Interviewer: The target is an Imm33-like domain-containing protein from Gammaproteobacteria: MTKEQILLCEKYSTEYYGIDFDQKVGIALQTLESEPLHALRHVDEKGTSGWFIWGGEFKDDSEFFQSLCGVHLHKYCPHILKYLALKPGYRIMIDRKGFEDIWFDNELIS

The starting nanobody, numbered sequentially, is: EVQLVESGGGLVQAGGSLRLSCAASGSTFRNKRTGWYRQAPGKQRVVVASIDHIGTTKYSNSVKGRFTISRDNAKNTVYLQMNSLKPEDTAVYYCWLYPSAFELYWGQGTQVTVSS

Predicted complex (target, then binder):
């Protein structure tokens, strides 16, 4: 639990819902240099956090997302870490120039 | 399937104004987050603004106070009012529609050129 994660959850008036370091995220590693950076969280299940992370355009192919343990995420996408305590249903759109849009999407958890 | 068509771009001198429009076809517009990107030559797309279904807006720092995003759900249209334009605002402007899934829809873009 980091200070940034706590402050973000307080800003959006939502509970802290962290991930365990051995839980997995879906991440399109080849896209992380592209902007904006996107993330969304489905309901978590055994071994998965529910998070999906990508940059730029989504491609609908079976190899678009790779599975990555959360403990390694700081090496590939440190900018996203402060958002990952948001509960299932949250969506994120950010860039490196200060744009930040965070919202709850009930369709992710229905 | 959604189709987005941008219009309103053009050449304008620094300090001037333009109003962009984006017409959406399809049934999903009213309940979805939408907004604008821009892409300058040789640069990546950057987010300019977003607006949710009830009118809540977000802006990039580079346009805050100068640009205003708005939507008309009855016309399935999103607008970008651009005031106090600078040469740095020169780009192709795209509207986008962010569905509940992974896919982001965007249009063909409209060119905005700001001369000094």
């Amino acid at each position: 639990m980091t200070k940034e994660q706590i402050l973000l959850c307080e800003k959006y008036s939502t509970e802290y819902y962290g991930i365990d370091f051995d839980q997995k995220v879906g991440i399109a590693l080849q896209t992380l240099e592209s902007e904006p950076l996107h993330a969304l969280r489905h309901v978590d299940e055994k071994g998965t956090s529910g998070w999906f992370i990508w940059g730029g355009e989504f491609k609908d192919d079976s190899e678009f997302f790779q599975s990555l343990c959360g403990v390694h995420l700081h090496k590939y996408c440190p900018h996203i870490l402060k958002y990952l305590a948001l509960k299932p249903g949250y969506r994120i759109m950010i860039d490196r120039k200060g744009f930040e849009d965070i919202w709850f999407d009930n369709e992710l958890i229905s | 399937e959604v189709q987005l068509v941008e219009s309103g771009g053009g050449l304008v001198q620094a300090g001037g104004s333009l109003r962009l429009s984006c017409a959406a076809s399809g049934s999903t517009f009213r309940n979805k987050r939408t907004g604008w990107y821009r892409q300058a030559p040789g640069k990546q797309r950057v987010v300019v603004a977003s607006i949710d279904h009830i009118g809540t807006t977000k802006y990039s720092n580079s346009v805050k106070g100068r640009f205003t995003i708005s939507r008309d759900n009855a016309k399935n249209t999103v607008y970008l009012q651009m005031n106090s334009l600078k040469p740095e605002d020169t780009a192709v402007y795209y509207c986008w529609l962010y569905p509940s899934a992974f896919e982001l829809y965007w249009g063909q873009g409209t060119q905005v050129t700001v001369s000094s």

Designer: All structures and binding changes here are computed, and none is confirmed by measurement.

Interviewer: Does the S50W, K58Y, F102L mutant retain, exceed or fall short of the starting design's predicted binding?

Designer: It falls far short. Originally, Ser50 in CDR2 hydrogen-bonds to the target's Asp101, Lys58 lies against its Phe99 and Asp101, and Phe102 in CDR3 nestles among its Leu40, Phe52, Trp54, Phe58 and Phe65. The mutant has no reliable modelled placement, so no single replacement can be blamed.

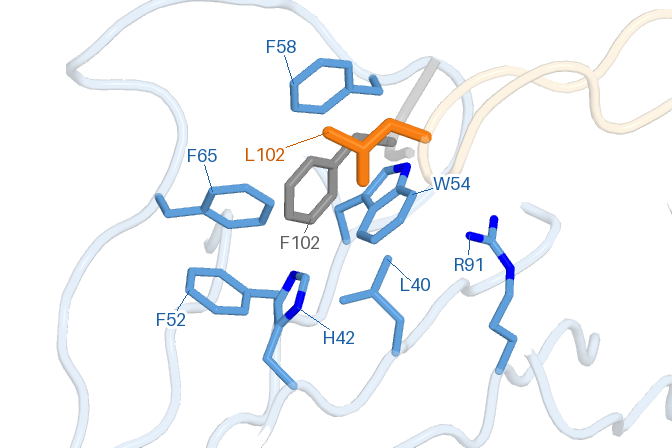
F102L near the target's Leu40, Trp54 and Phe65, with the old side chain gray, the new orange and target residues blue. Throughout, dashed lines are the polar contacts of just the one model drawn; some don't hold up in repeat predictions, and the text doesn't count them.

Interviewer: Is F102Y alone predicted to be better, worse or the same?

Designer: Better, so it becomes the incumbent. The ring keeps its hydrophobic neighbours except the target's Phe52, and gains a hydrogen bond to the target's His42. Tyrosine's hydroxyl probably suits this largely aromatic pocket because a polar partner is within reach.

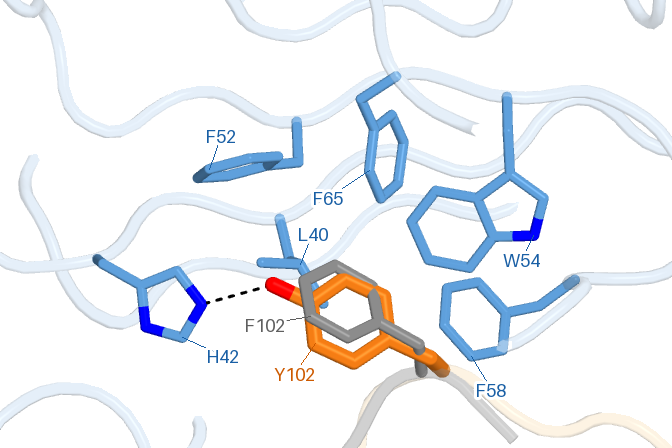
F102Y with the target's Leu40, His42, Trp54 and Phe58.

Interviewer: What do R33H and D52N do to predicted affinity?

Designer: They leave it about level, and the incumbent stays. In CDR1, histidine trades Arg33's salt bridge with the target's Asp101 for a hydrogen bond, still touching the target's Trp103. Asn52 in CDR2 also meets Trp103, where aspartate had no lasting contact. A loss and a gain may cancel.

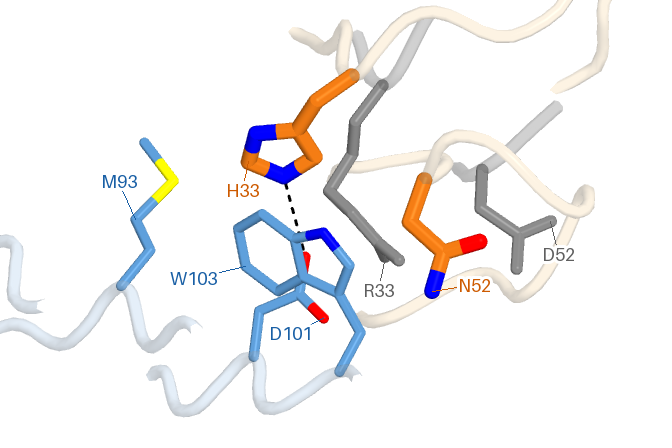
R33H and D52N beside the target's Asp101 and Trp103.

Interviewer: I only have budget for predicted improvements. Does R33H alone qualify?

Designer: It doesn't; computed binding goes down. His33 again replaces the salt bridge with a hydrogen bond, presumably a weaker link, and a new bridge from the binder's Lys58 to the target's Asp101 doesn't rescue it. This suggests D52N was compensating in the pair.

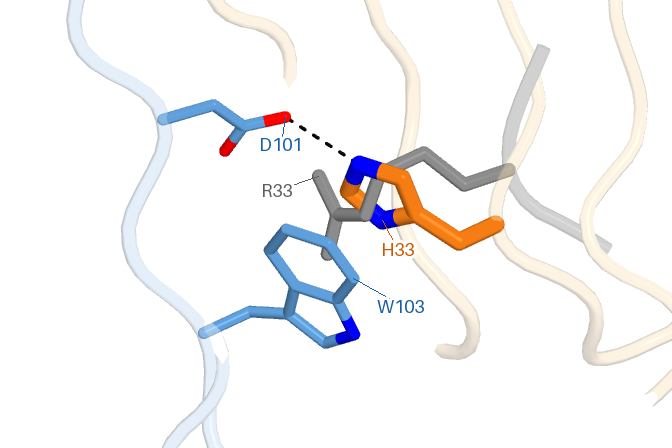
R33H with the target's Asp101 and Trp103.

Interviewer: Does combining R33H, H53P and K58P improve predicted binding?

Designer: Yes, and this is the new incumbent. His33 gives up the target's Asp101 and rests against its Met93 and Trp103. In CDR2, Pro53 reaches Trp103, which His53 never held, while Pro58 keeps lysine's contacts with Phe99 and Asp101. Prolines may stiffen the loop and supply nonpolar surface, though their shares can't be separated. The binder's Asp52 now sits close to the like-charged Asp101.

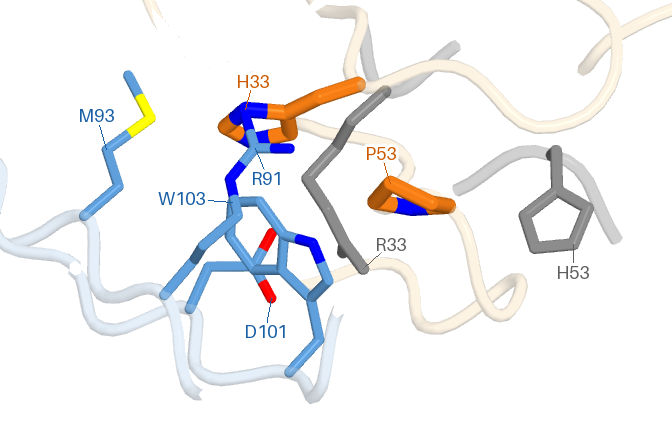
R33H and H53P near the target's Met93, Asp101 and Trp103.

Interviewer: Does T56R retain, exceed or fall short of that predicted binding?

Designer: It falls short. Thr56 in CDR2 has no stable partner, whereas arginine touches the target's Tyr12 and hydrogen-bonds to its Ile102 backbone. These added contacts don't explain the decline.

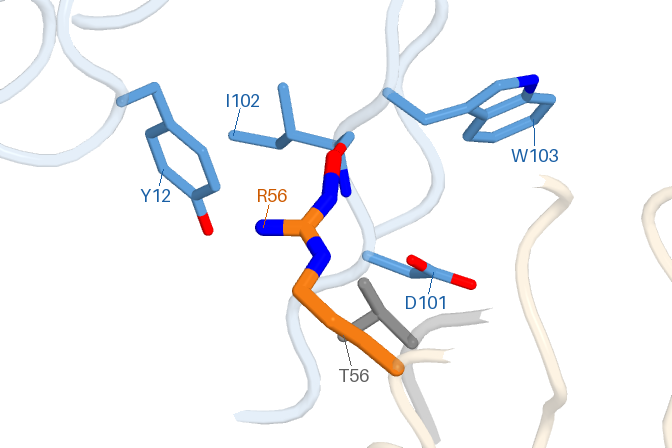
T56R with the target's Tyr12 and Ile102.

Interviewer: Are D52N and T56R together predicted to be better, worse or the same?

Designer: Better, and both join the incumbent. Asn52 stays against the target's Asp101 and Trp103 but turns charge repulsion into a hydrogen bond, and the binder's His33 also bonds to Asp101. Arg56 only grazes the target's Tyr12 and Ile102. Since T56R alone loses ground, the neutral amide is the likely source of the gain.

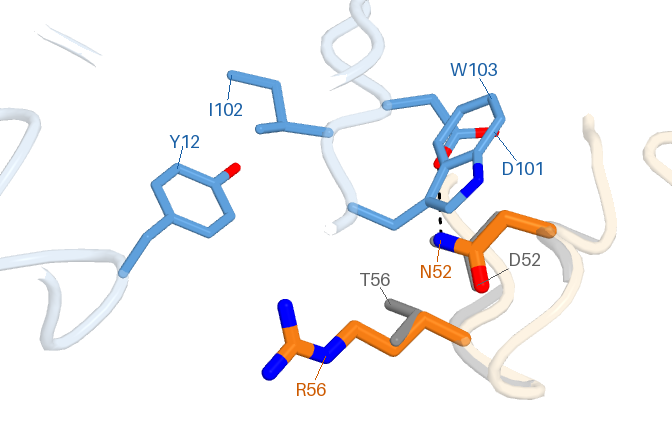
D52N and T56R near the target's Tyr12, Asp101, Ile102 and Trp103.

Interviewer: What do K32R and Y98W do to predicted affinity?

Designer: They reduce it. Position 32 in CDR1 stays off the target. Tyr98 in CDR3 touches the target's His38 and Met93 and hydrogen-bonds to His38. Tryptophan lies against His38 and Trp54 instead, without that bond.

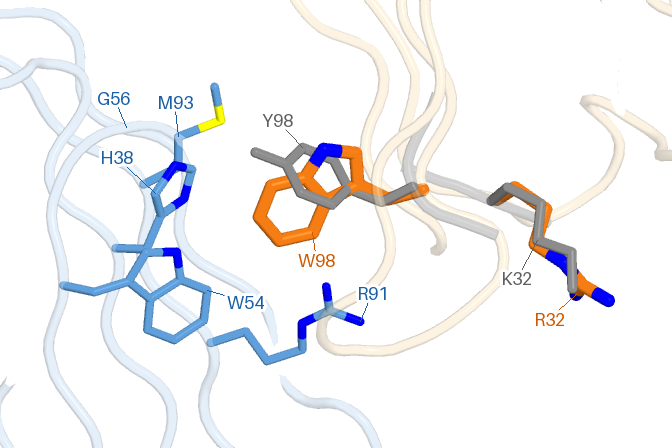
Y98W and K32R, with the target's His38, Trp54 and Met93.

Interviewer: Do N31I and Y98W qualify for my budget?

Designer: They don't; predicted binding drops. Neither residue at CDR1 position 31 engages the target, and Trp98 again touches the target's His38 and Trp54 with no hydrogen bond.

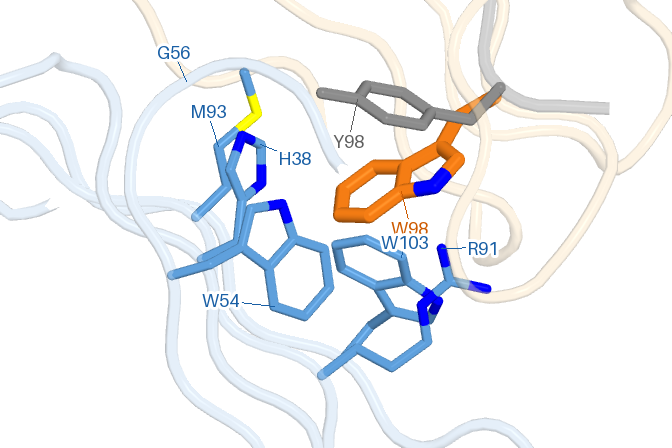
Y98W beside the target's His38 and Trp54.

Interviewer: Do R30S, T34M and Y98W improve predicted binding?

Designer: No, they worsen it. Both CDR1 positions lack steady contacts before and after. Trp98 spreads across the target's His38, Trp54, Arg91, Met93 and Trp103, but the wider contact apparently can't replace the hydrogen bond.

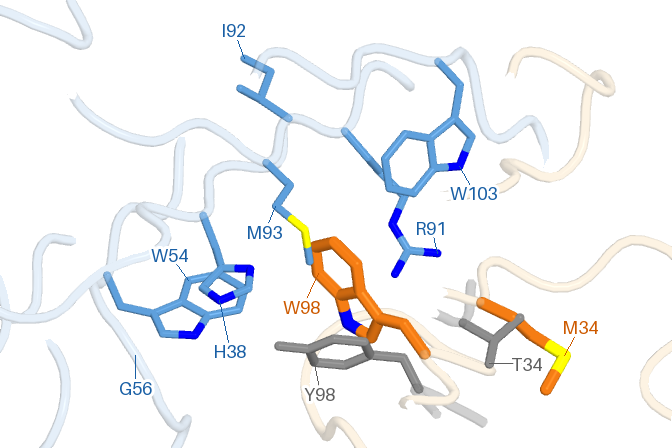
Y98W and T34M, with the target's His38, Trp54, Arg91, Met93 and Trp103.

Interviewer: Does the T28I, Y98W, S100T mutant retain, exceed or fall short of the incumbent's predicted binding?

Designer: It falls short. Position 28 in CDR1 remains unengaged, and CDR3 position 100 just brushes the target's Arg91 as either serine or threonine. The clearest change is Trp98 losing the bond to the target's His38 and shifting from Met93 to Trp54.

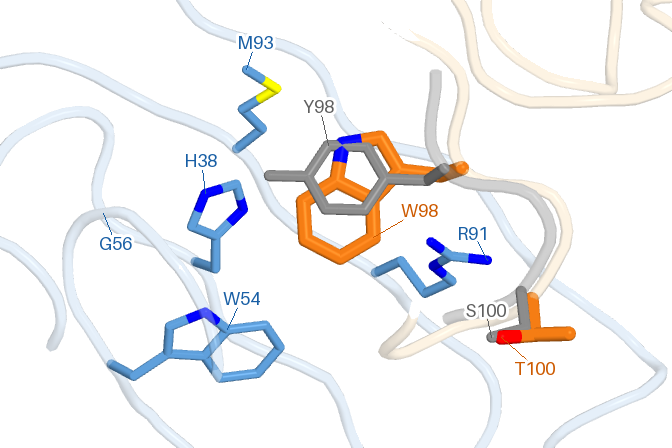
Y98W and S100T near the target's His38, Trp54 and Arg91.

Interviewer: Is R30S with Y98W predicted to be better, worse or the same?

Designer: Worse. Ser30, like arginine, makes no lasting contact. Trp98 keeps both of tyrosine's target neighbours, His38 and Met93, yet lacks the hydrogen bond.

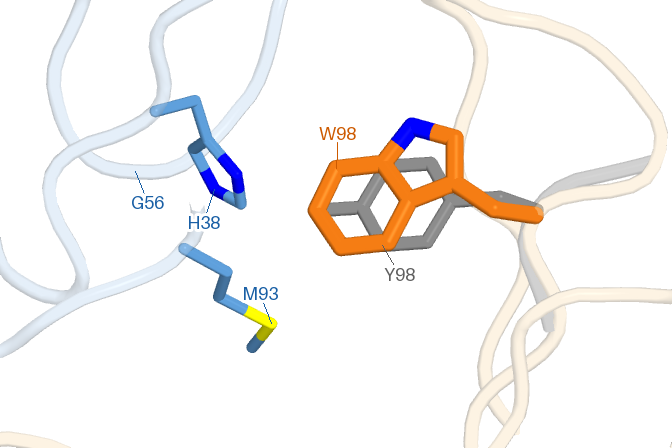
Y98W with the target's His38 and Met93.

Interviewer: What do N31I, T34M and I54T do to predicted affinity?

Designer: They reduce it. The CDR1 replacements stay clear of the target. Ile54 in CDR2 leans on the target's Trp103, which the smaller, more polar threonine hardly reaches. Lost hydrophobic cover is a plausible cause, though other contacts shift too.

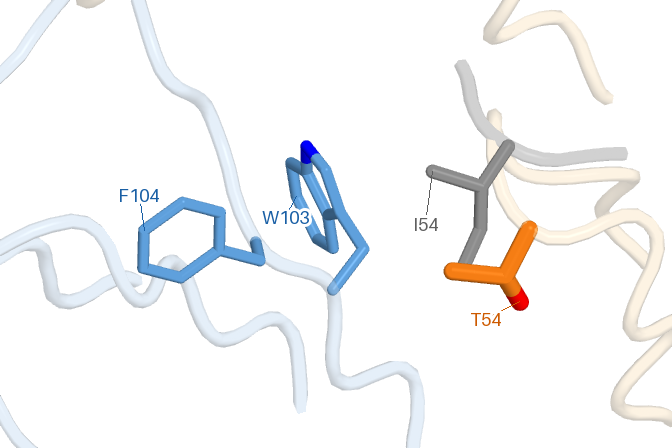
I54T beside the target's Trp103 and Phe104.

Interviewer: Do I54T and Y98W qualify as a predicted improvement?

Designer: They don't; modelled binding falls. Thr54 loosens the hold on the target's Trp103, and Trp98 forfeits the bond to its His38. Either could contribute.

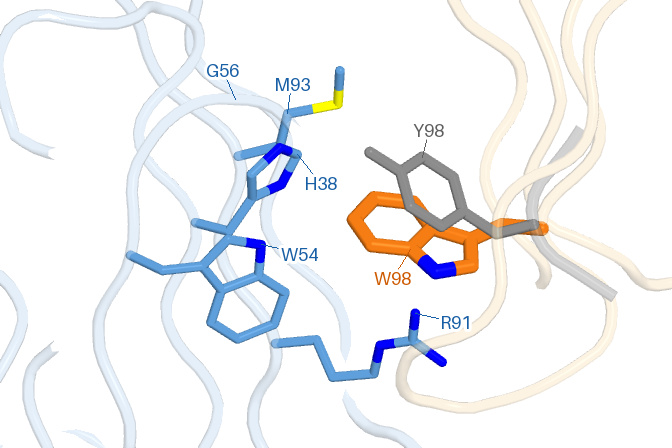
Y98W near the target's His38, Trp54 and Met93.

Interviewer: Do R30S, K32R and Y98W improve predicted binding?

Designer: No, it worsens. The CDR1 replacements find no partner, and Trp98 sits against the target's His38 and Met93 without hydrogen-bonding.

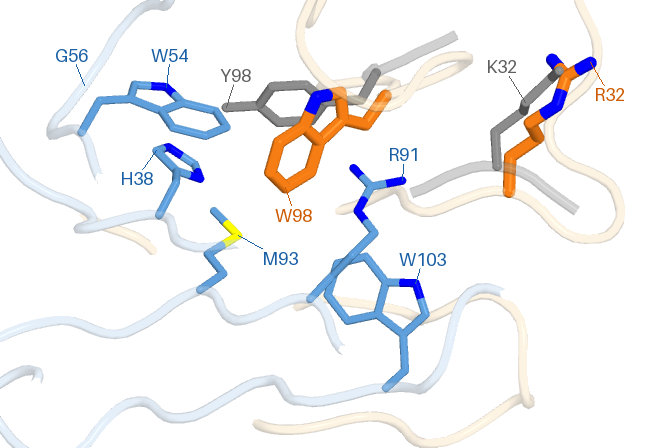
Y98W and K32R, with the target's His38 and Met93.

Interviewer: Does Y98W alone retain, exceed or fall short of the incumbent's predicted binding?

Designer: It falls short, so this replacement suffices for a decline. Contact with the target's His38 and Met93 survives, but the His38 hydrogen bond is missing, as in every Trp98 mutant. The likely reason is that the indole can't put a polar group where tyrosine holds its hydroxyl.

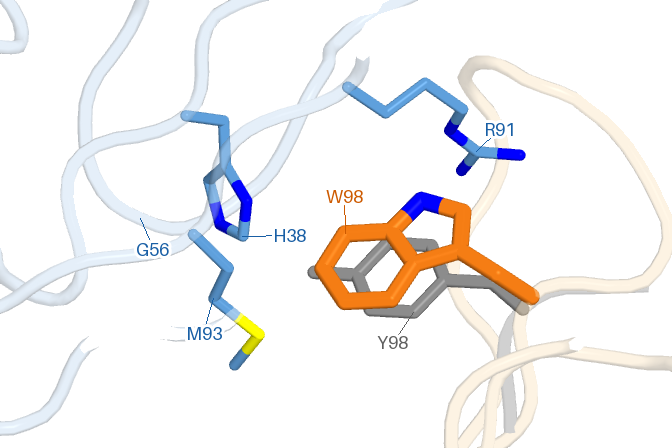
Y98W among the target's His38, Arg91 and Met93.

Interviewer: Are S50T, P58E and E103R predicted to be better, worse or the same?

Designer: Far worse. Thr50 keeps the bond to the target's Asp101 and adds contact with its Phe99. Glu58 keeps proline's neighbours but brings negative charge beside Asp101. In CDR3, Arg103 removes glutamate's repulsion with the target's Asp60, yet scarcely reaches it. I suspect Glu58, though it isn't isolated.

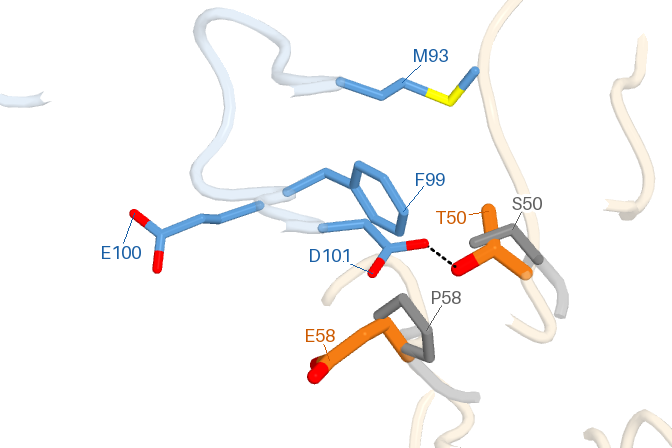
P58E and S50T beside the target's Phe99 and Asp101.

Interviewer: What do N52F, Y98H and S100R do to predicted affinity?

Designer: They reduce it sharply. The binder's Phe52 touches the target's Trp103 but can't hydrogen-bond to Asp101, and the binder's Pro53 and Ile54 lose Trp103. His98 only skims the target's His38, without tyrosine's bond, and Arg100 reaches its Arg91 as faintly as serine does. Weakening two anchors together probably explains the large drop.

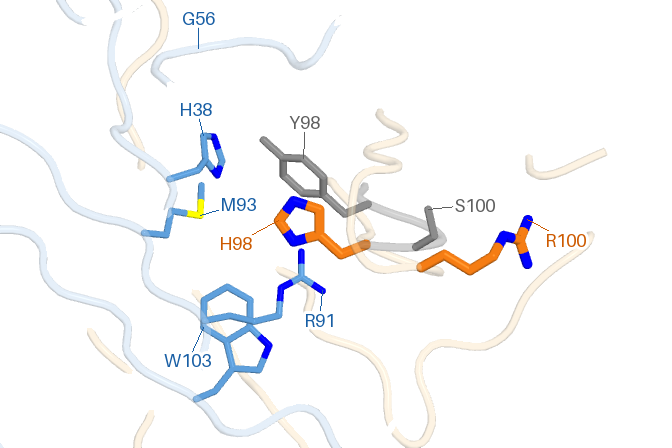
Y98H and S100R near the target's His38, Arg91 and Met93.

Interviewer: Do P58K and Y102F qualify for my budget?

Designer: They don't; predicted binding goes down. Lys58 touches the same target residues as proline. The binder's Phe102 keeps the pocket contacts but loses the bond to the target's His42, and His33 loses its bond to the target's Asp101. That fits the earlier gain from tyrosine, though lysine may contribute.

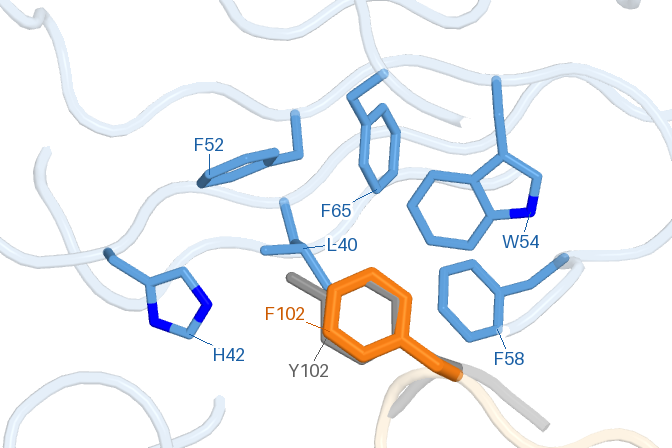
Y102F with the target's Leu40, His42, Trp54 and Phe58.

Interviewer: Which design is best overall?

Designer: The incumbent carrying R33H, D52N, H53P, T56R, K58P and F102Y, with a confidently modelled interface and far better predicted binding than the start: EVQLVESGGGLVQAGGSLRLSCAASGSTFRNKHTGWYRQAPGKQRVVVASINPIGRTPYSNSVKGRFTISRDNAKNTVYLQMNSLKPEDTAVYYCWLYPSAYELYWGQGTQVTVSS

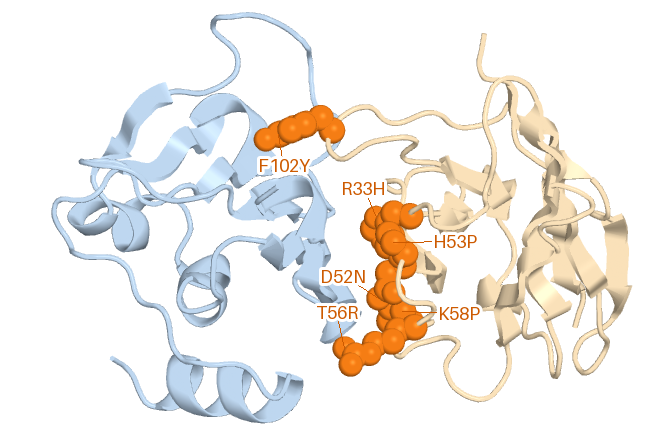
The final complex, with the target pale blue, the binder pale orange and side chains that differ from the start as orange spheres.

Interviewer: What does this target want from a binder?

Designer: The predictions favor tyrosines at CDR3 positions 98 and 102, each pairing ring contact with a hydrogen bond, to the target's His38 and His42 respectively. Around the target's Asp101, they favor neutral hydrogen-bond donors: the binder's Ser50, Asn52 and, in this CDR2 setting, His33. They also favor nonpolar cover, with Pro53 and Ile54 against the target's Trp103 and Pro58 against its Phe99, although that evidence comes from combined replacements.

They disfavor tryptophan at binder position 98 and, less certainly, acidic side chains near the target's Asp101 or a smaller polar residue at binder position 54. Arg56 shows no benefit alone, nor is any evident from changing CDR1 positions that miss the target.